Designing a Minibinder for a Required for Excision 1-B Domain

The target is the Required for excision 1-B domain-containing protein of bony vertebrates, or possibly one domain of it. Its binding site is a long, mostly helical surface, with aromatic and aliphatic side chains set among polar and charged ones. All structures and binding effects described here come from computation, and none has been measured.

Target sequence: MTGEAVRELLQRLRALQSERVETYRLFEEGHRAYLSSAPRYDFPRYRQLVHEVTVAFSGISREVLDIAGRLRDELGRPDLAQHLARLQEREQEKLQLTAQLQLARQQAQEQPEVDTHQQEVQELKHK

Starting binder, 77 residues: PSEAELQKKMRRALPDLVPAYIRLYIAENRLEAAERELAAGGGSEEEVERLERRVERLRADLKEAKANFDEAEAAAQ

Structure prediction before any mutation:
């Protein structure tokens, strides 16, 4: 019984992680489109994209927290709940790095003569 | 102000707004996770006290993230 319930929760987690990957794809595509609209940047469209992405990540995160709580409280698996907590921390760091990379790319595009902007882009890509 | 100057001003406002959105989301998520952990109970008195201090710190972080987001959003208007 508990083994099947755990597998079902982990299948939900995998589906949520796939939604996270798709959300990142949309975020990066929208930022690329934003940068490509120079010199007349489409700020309202990109602002709406950021809002929608943040709402999506919030929903996914709440579902992951729900899964972790059920693993801990209902299924006696605090070890798996701890792994999910670490996953959430890594996902938060990844989102911060994604935003930093987007800003560095914008700076490199606006000031192509400043070498440090392009260097920062390369450094952030390897994190 | 010219259209080019307005575009440059808006380009400068957006870089502040995106990190502020993301920091607010992260602060909200961390606080919710810590509050759920504290509500679940269990652990030693030392562990509960550590969680309570973490929750208080995360509440302060959220307040700061909200203020920063409100400021960035106002600048982007």
């Amino acid at each position: 019984m508990t083994g099947e319930a755990v597998r079902e929760l982990l299948q939900r987690l995998r589906a949520l992680q796939s939604e996270r990957v798709e959300t990142y794809r949309l975020f990066e595509e929208g930022h690329r489109a934003y940068l490509s609209s120079a010199p007349r940047y489409d700020f309202p469209r990109y602002r709406q994209l950021v809002h929608e992405v943040t709402v999506a990540f919030s929903g996914i995160s709440r579902e992951v927290l729900d899964i972790a709580g059920r693993l801990r409280d209902e299924l006696g698996r605090p070890d798996l709940a701890q792994h999910l907590a670490r996953l959430q921390e890594r996902e938060q760091e990844k989102l911060q790095l994604t935003a930093q990379l987007q800003l560095a790319r914008q700076q490199a595009q606006e000031q192509p003569e400043v070498d440090t902007h392009q260097q920062e882009v390369q450094e952030l890509k390897h994190k | 102000p010219s259209e080019a100057e307005l575009q440059k001003k808006m380009r400068r406002a957006l870089p502040d707004l995106v990190p502020a959105y993301i920091r607010l989301y992260i602060a909200e998520n961390r606080l919710e996770a810590a509050e759920r952990e504290l509500a679940a109970g269990g652990g030693s008195e030392e562990e509960v006290e550590r969680l309570e201090r973490r929750v208080e710190r995360l509440r302060a972080d959220l307040k700061e993230a909200k203020a920063n987001f409100d400021e960035a959003e106002a600048a982007a208007q």

The binder lays its first helix along the site. Its M10, R11 and L14 gather around target F43, its Y21 and Y25 share target T54, and its E32, A33 and R36 meet target L65. From the second helix, E73 forms a salt bridge with target R47. Every edit is to the binder, and each mutant is compared with the baseline, the best design so far.

1. Q7→I, V18→S and I26→Q are together expected to hurt binding. In the baseline, Q7 hydrogen-bonds to the backbone of target Y41, V18 rests against target Y46 and V50, and I26 lies against target Q92 and Q96. The mutant has no reliable placement, but isoleucine cannot make that side-chain bond, and the other edits trade nonpolar surface for polar groups.

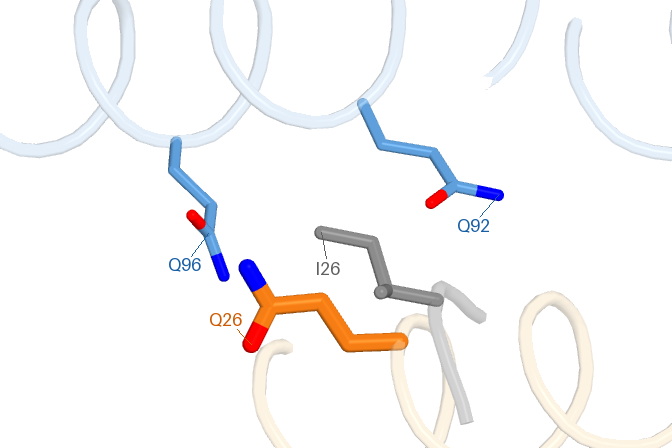
I26→Q overlaid on the earlier pose near target Q92 and Q96, with the old side chain gray, the new one orange and target residues blue. Only one of the repeated predictions is pictured each time, with dashes for its possible hydrogen bonds; the text counts only contacts that most of the models share.

2. With E3→F, Y21→K and A33→L, computed binding goes down. E3 only grazes target R40, and A33 touches target L65, while Y21 covers target V50, H51 and T54 and hydrogen-bonds to H51. The new contacts are uncertain, though a flexible lysine is plausibly a poor substitute for that broad ring.

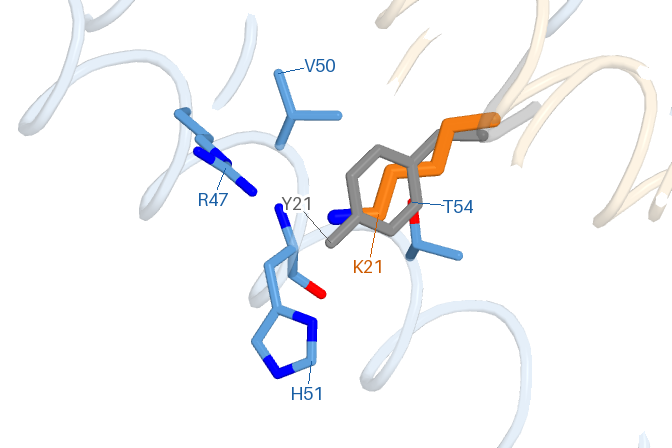
Y21→K overlaid on the earlier pose, with target R47, V50, H51 and T54.

3. P15→S and R30→K make the binder much more likely to bind, by the model, and both enter the baseline. P15 sat against target L103, whereas serine only brushes L103 and Q106. K30 touches target Q92 without arginine's hydrogen bond, and binder Q7 loses its links to target R40 and Y41. The contacts do not explain the gain. Removing a proline, which interrupts backbone hydrogen bonding, may steady the helix.

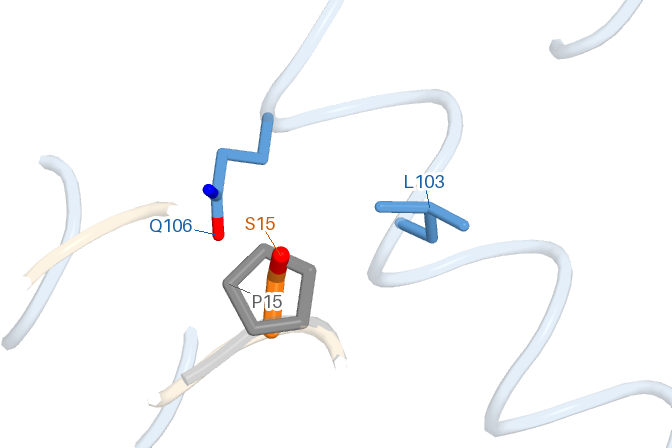
P15→S beside target L103 and Q106.

4. Y21→R, N29→I and R54→K lower computed binding. The binder shifts pose: R21 forms a salt bridge with target E52 in place of tyrosine's contacts around H51. N29, which in this baseline hydrogen-bonds to target Q92, gives way to an isoleucine against target A33 and R45. Binder position 54, in the second helix, makes no lasting contact either way.

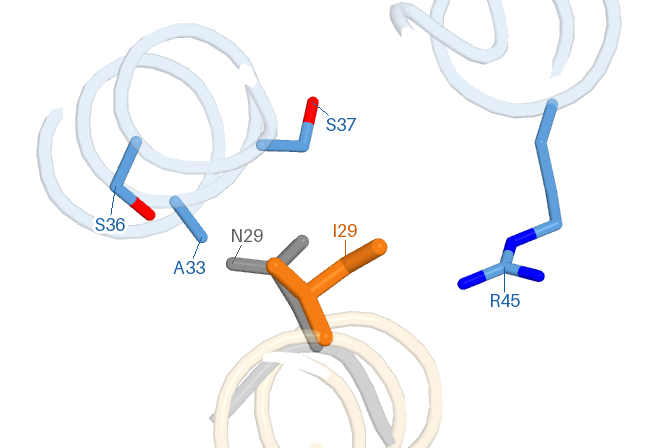
N29→I near target A33, S36, S37 and R45, with the old binder overlaid on the new pose.

5. L14→I with A40→G is expected to hurt greatly. L14 nestles among target Y34, F43, Y46 and R47, but isoleucine reaches only F43 and Y46. Glycine loses alanine's faint contact with target R72 and D73, and binder Y25 loses its hydrogen bond to target S61. Branching close to the backbone may fit the aromatic cluster poorly, and glycine may loosen the helix end.

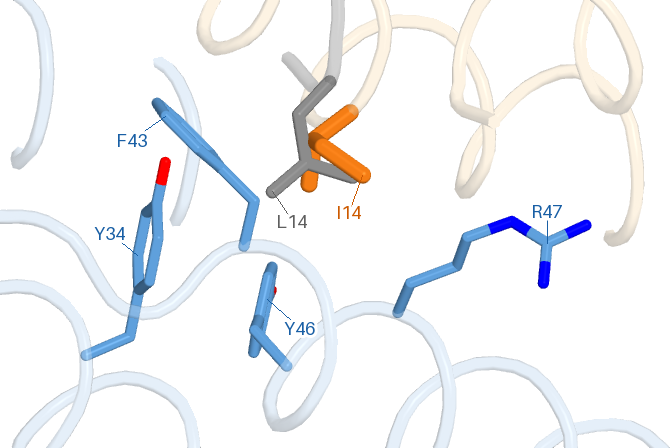
L14→I among target Y34, F43, Y46 and R47.

6. Computed binding falls sharply with I22→A and I26→Q. I22 fills the space among target F27, L95, Q96 and A99, and I26 lies one turn along, against target Q92 and Q96. The model cannot place the mutant with confidence, perhaps because both edits strip nonpolar bulk from the same patch.

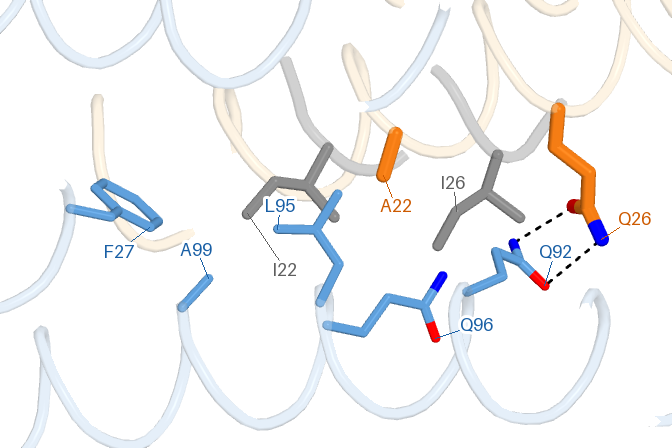
I22→A and I26→Q with target F27, Q92, L95, Q96 and A99.

7. Y21→R, A40→S and A76→L leave predicted binding about the same, and none is kept. As in mutant 4, the pose changes and R21 pairs with target E52, suggesting that arginine encourages another arrangement. S40 and L76 lose the alanines' slight contacts, with target R72 and D73 and with target R47 respectively.

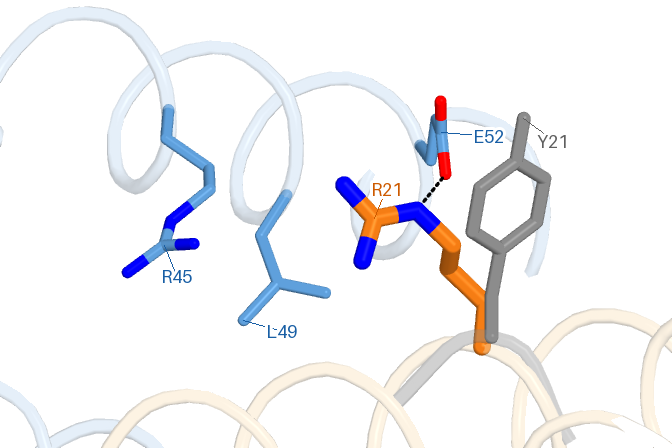
Y21→R near target R45, L49 and E52, with the old binder overlaid on the new pose.

8. S15→N and Y25→Q leave the binder far less likely to bind, by the model. S15 only skims target L103 and Q106, but Y25 spans target F57, S58 and L95 and hydrogen-bonds to S61. No dependable pose emerges. Glutamine can form hydrogen bonds, yet probably cannot replace the ring's surface.

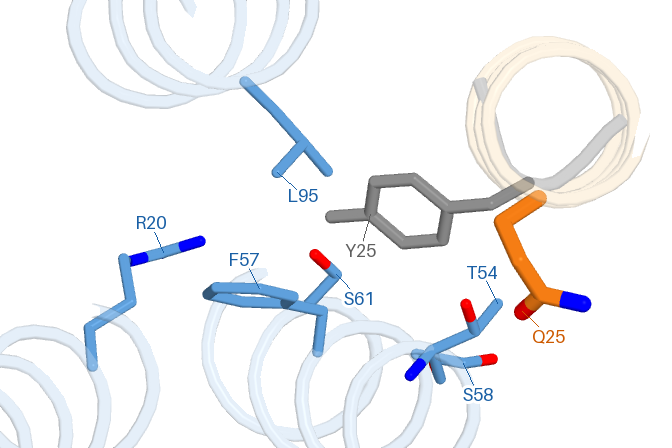
Y25→Q overlaid on the earlier pose, with target R20, T54, F57, S58, S61 and L95.

9. R11→Q, Y25→F and I26→V send computed binding steeply down. The mutant's placement is uncertain, but each edit removes something: the charge that pairs R11 with target E110, the hydroxyl that links Y25 to target S61, and some of the bulk that I26 presents to target Q92 and Q96.

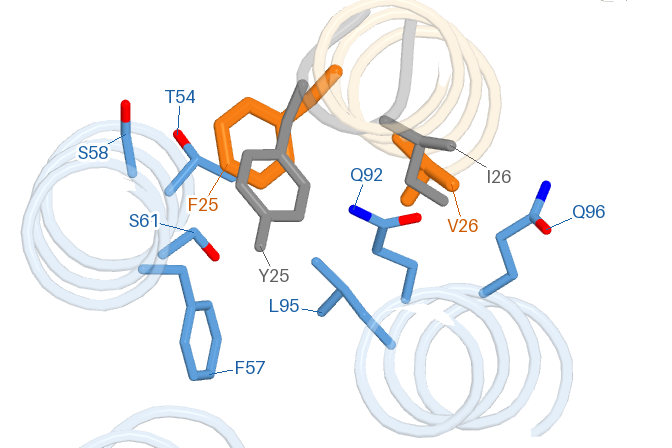
Y25→F and I26→V with target T54, F57, S58, S61, Q92, L95 and Q96.

10. L17→E with N29→L is expected to do considerable harm. L17 leans against target R47, and N29 hydrogen-bonds to target Q92. Glutamate might seem a natural partner for arginine, but the model finds no trustworthy arrangement. Lost nonpolar contact at 17 or lost hydrogen bonding at 29 could be responsible.

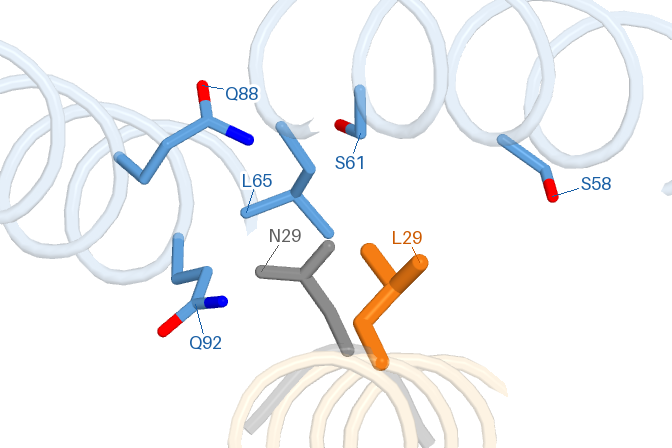
N29→L near target S58, S61, L65, Q88 and Q92.

11. For S15→T and E73→S, predicted binding drops a long way. S15 has only marginal contact with target L103 and Q106, while E73 forms the salt bridge with target R47. The new pose is unresolved. Serine gives up the charge, and threonine's branching may suit the helix less well.

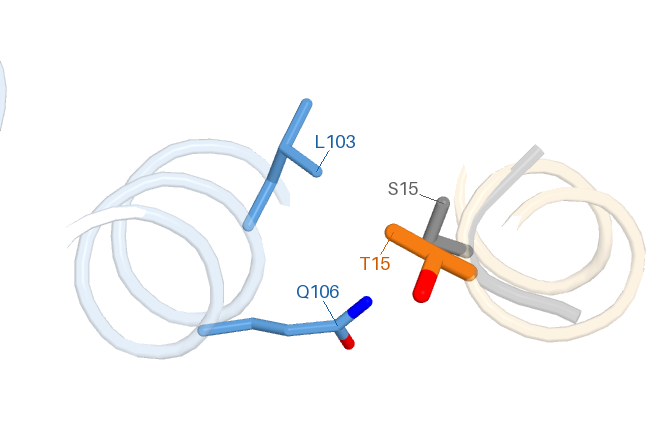
S15→T overlaid on the earlier pose beside target L103 and Q106.

12. V18→I and R36→I are expected to hurt badly. The pose changes, with position 18 moving from target V50 to Y34, F43, Y46 and Q106, and position 36 adding target R62 to its contact with L65. These extra neighbors belong to a different arrangement, so they need not mean a better fit.

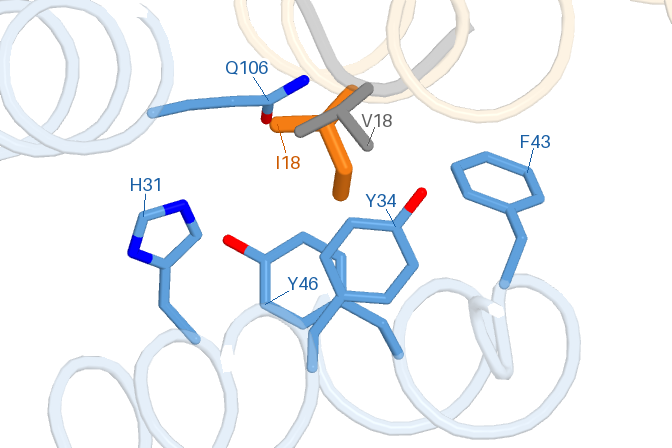
V18→I among target H31, Y34, F43, Y46 and Q106, with the old binder overlaid on the new pose.

13. With M10→Q and R11→Q, the model rates binding as much less likely. Q10 still touches target F43, but is more polar than methionine. Q11 stays near target Y41 and E110, losing the salt bridge and its contact with F43, which binder Q7 also leaves. New hydrogen bonds to target P39, F57 and S61 apparently cannot make up for these losses.

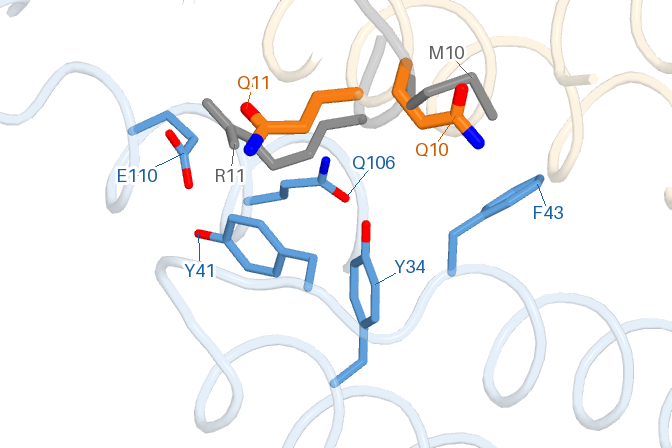
R11→Q and M10→Q with target Y34, Y41, F43, Q106 and E110.

14. Y21→F, Y25→W and Q77→K bring a large fall in computed binding. The tyrosines hydrogen-bond to target H51 and S61 respectively, while the terminal Q77 scarcely reaches target R47. The mutant cannot be placed reliably. Both replacement rings lack a hydroxyl and tryptophan is bulkier, so aromatic character alone may not suffice.

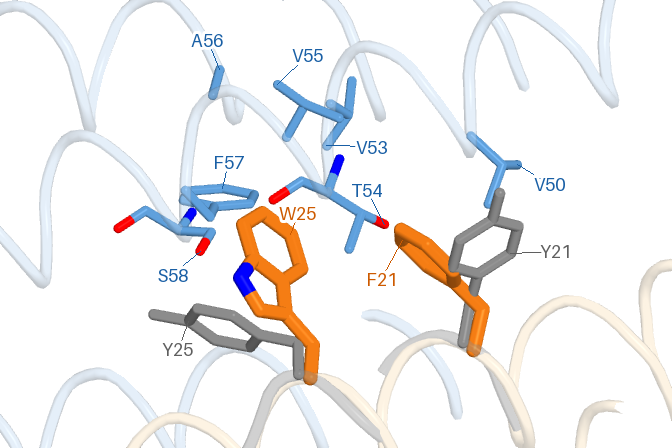
Y25→W and Y21→F overlaid on the earlier pose, with target V50 and V53 through S58.

15. R11→M with N29→Y is expected to weaken binding greatly. R11 lies along target Y41 and F43 and pairs with E110, and methionine offers a long chain without the charge. Tyrosine is much larger than the asparagine that bonds to target Q92. Either edit could matter, as the resulting pose is uncertain.

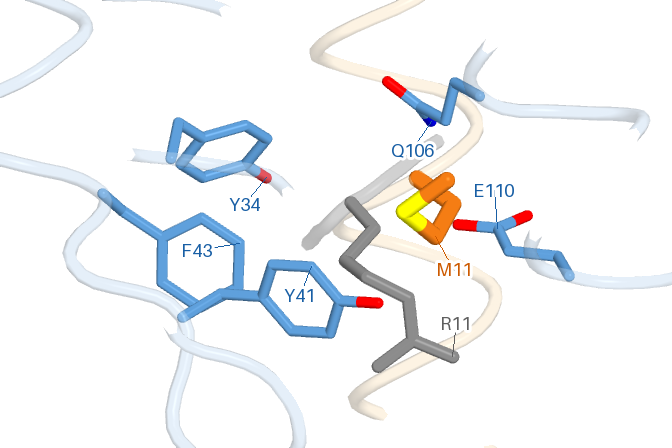
R11→M overlaid on the earlier pose, with target Y34, Y41, F43, Q106 and E110.

16. Q7→M and K30→N make binding far less likely in the model. Q7 touches target F43, and K30 rests against target Q92. No convincing pose is found. Asparagine may be too short to match lysine's reach, while methionine gives up a polar tip.

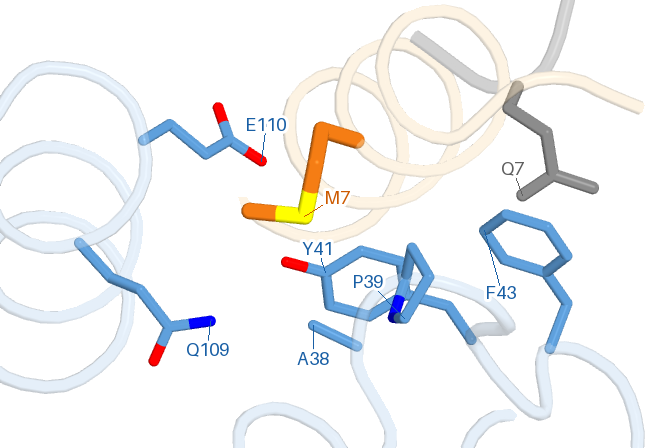
Q7→M overlaid on the earlier pose, with target A38, P39, Y41, F43, Q109 and E110.

17. Computed binding goes down heavily with Q7→M and R36→K. The original residues touch target F43 and L65 respectively, and the mutant's contacts are unresolved. Lysine preserves the charge, so the edit shared with mutant 16 draws suspicion, although it is never tested alone.

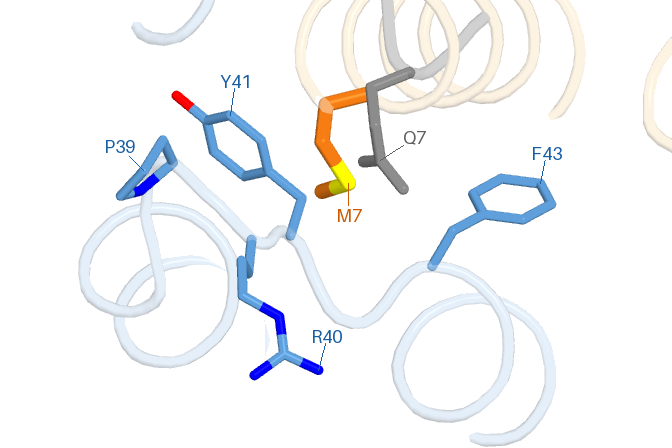
Q7→M near target P39, R40, Y41 and F43.

18. L17→Y, A40→S and E73→Y are expected to help greatly, and all three join the baseline. Y17 keeps leucine's contact with target R47 and extends to V50. S40 turns a faint touch into hydrogen bonds with target R72 and D73, which it did not make in mutant 7's different pose. Binder E3 gains a salt bridge with target R40. These gains appear to outweigh Y73's loss of the R47 salt bridge and the lost contacts of binder L14, Y21 and I22 with target Y46, V50 and A99 respectively.

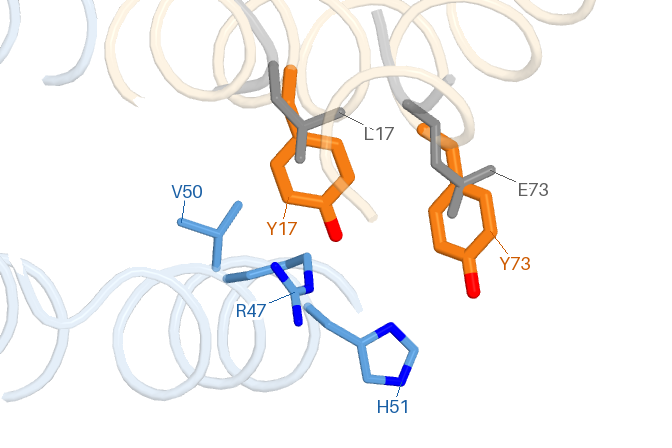
L17→Y and E73→Y with target R47, V50 and H51.

Mutant 18 is the best design overall, carrying P15→S, L17→Y, R30→K, A40→S and E73→Y. Its modelled interface is confident, and its predicted binding is far better than the starting binder's.

Final sequence: PSEAELQKKMRRALSDYVPAYIRLYIAENKLEAAERELASGGGSEEEVERLERRVERLRADLKEAKANFDEAYAAAQ

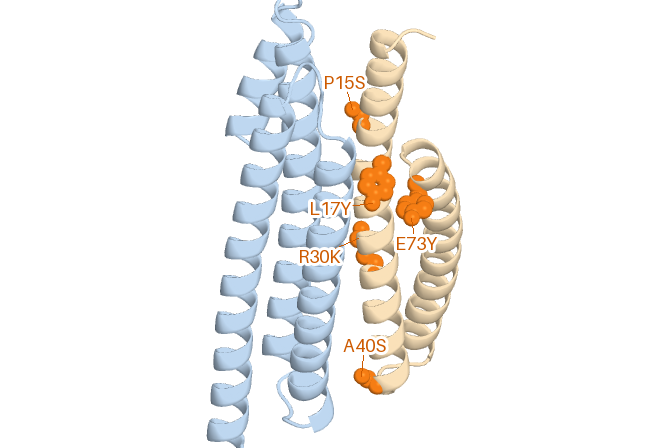
The final complex, with the target pale blue, the binder pale orange and side chains that differ from the start as orange spheres.

The predictions favor one long helix with a nonpolar contact face and well-placed polar groups, although no edit was tested alone. Around target F43, they favor binder Q7, M10 and L14, with R11 supplying both a long chain and a charge for target E110. In the middle, they favor tyrosine at 17 against target R47 and V50, and tyrosines at 21 and 25 that hydrogen-bond to target H51 and S61. Valine at 18 and isoleucines at 22 and 26 provide aliphatic bulk.

Small polar residues suit binder positions 15, 29 and 40, which in the final model bond to target Q106, Q92 and the R72 and D73 pair respectively. K30 also meets target Q92, while binder E32, A33 and R36 cover target L65. The salt bridge from binder position 73 appears dispensable in this setting.

The predictions argue against proline at 15, against shrinking the aliphatic residues or making them polar, and against removing the charge at 11, the hydroxyls at 21 and 25, or the amides at 7 and 29. Even modest swaps such as L14→I and V18→I appear in mutants with much poorer computed binding, so shape seems to matter here as much as chemical class.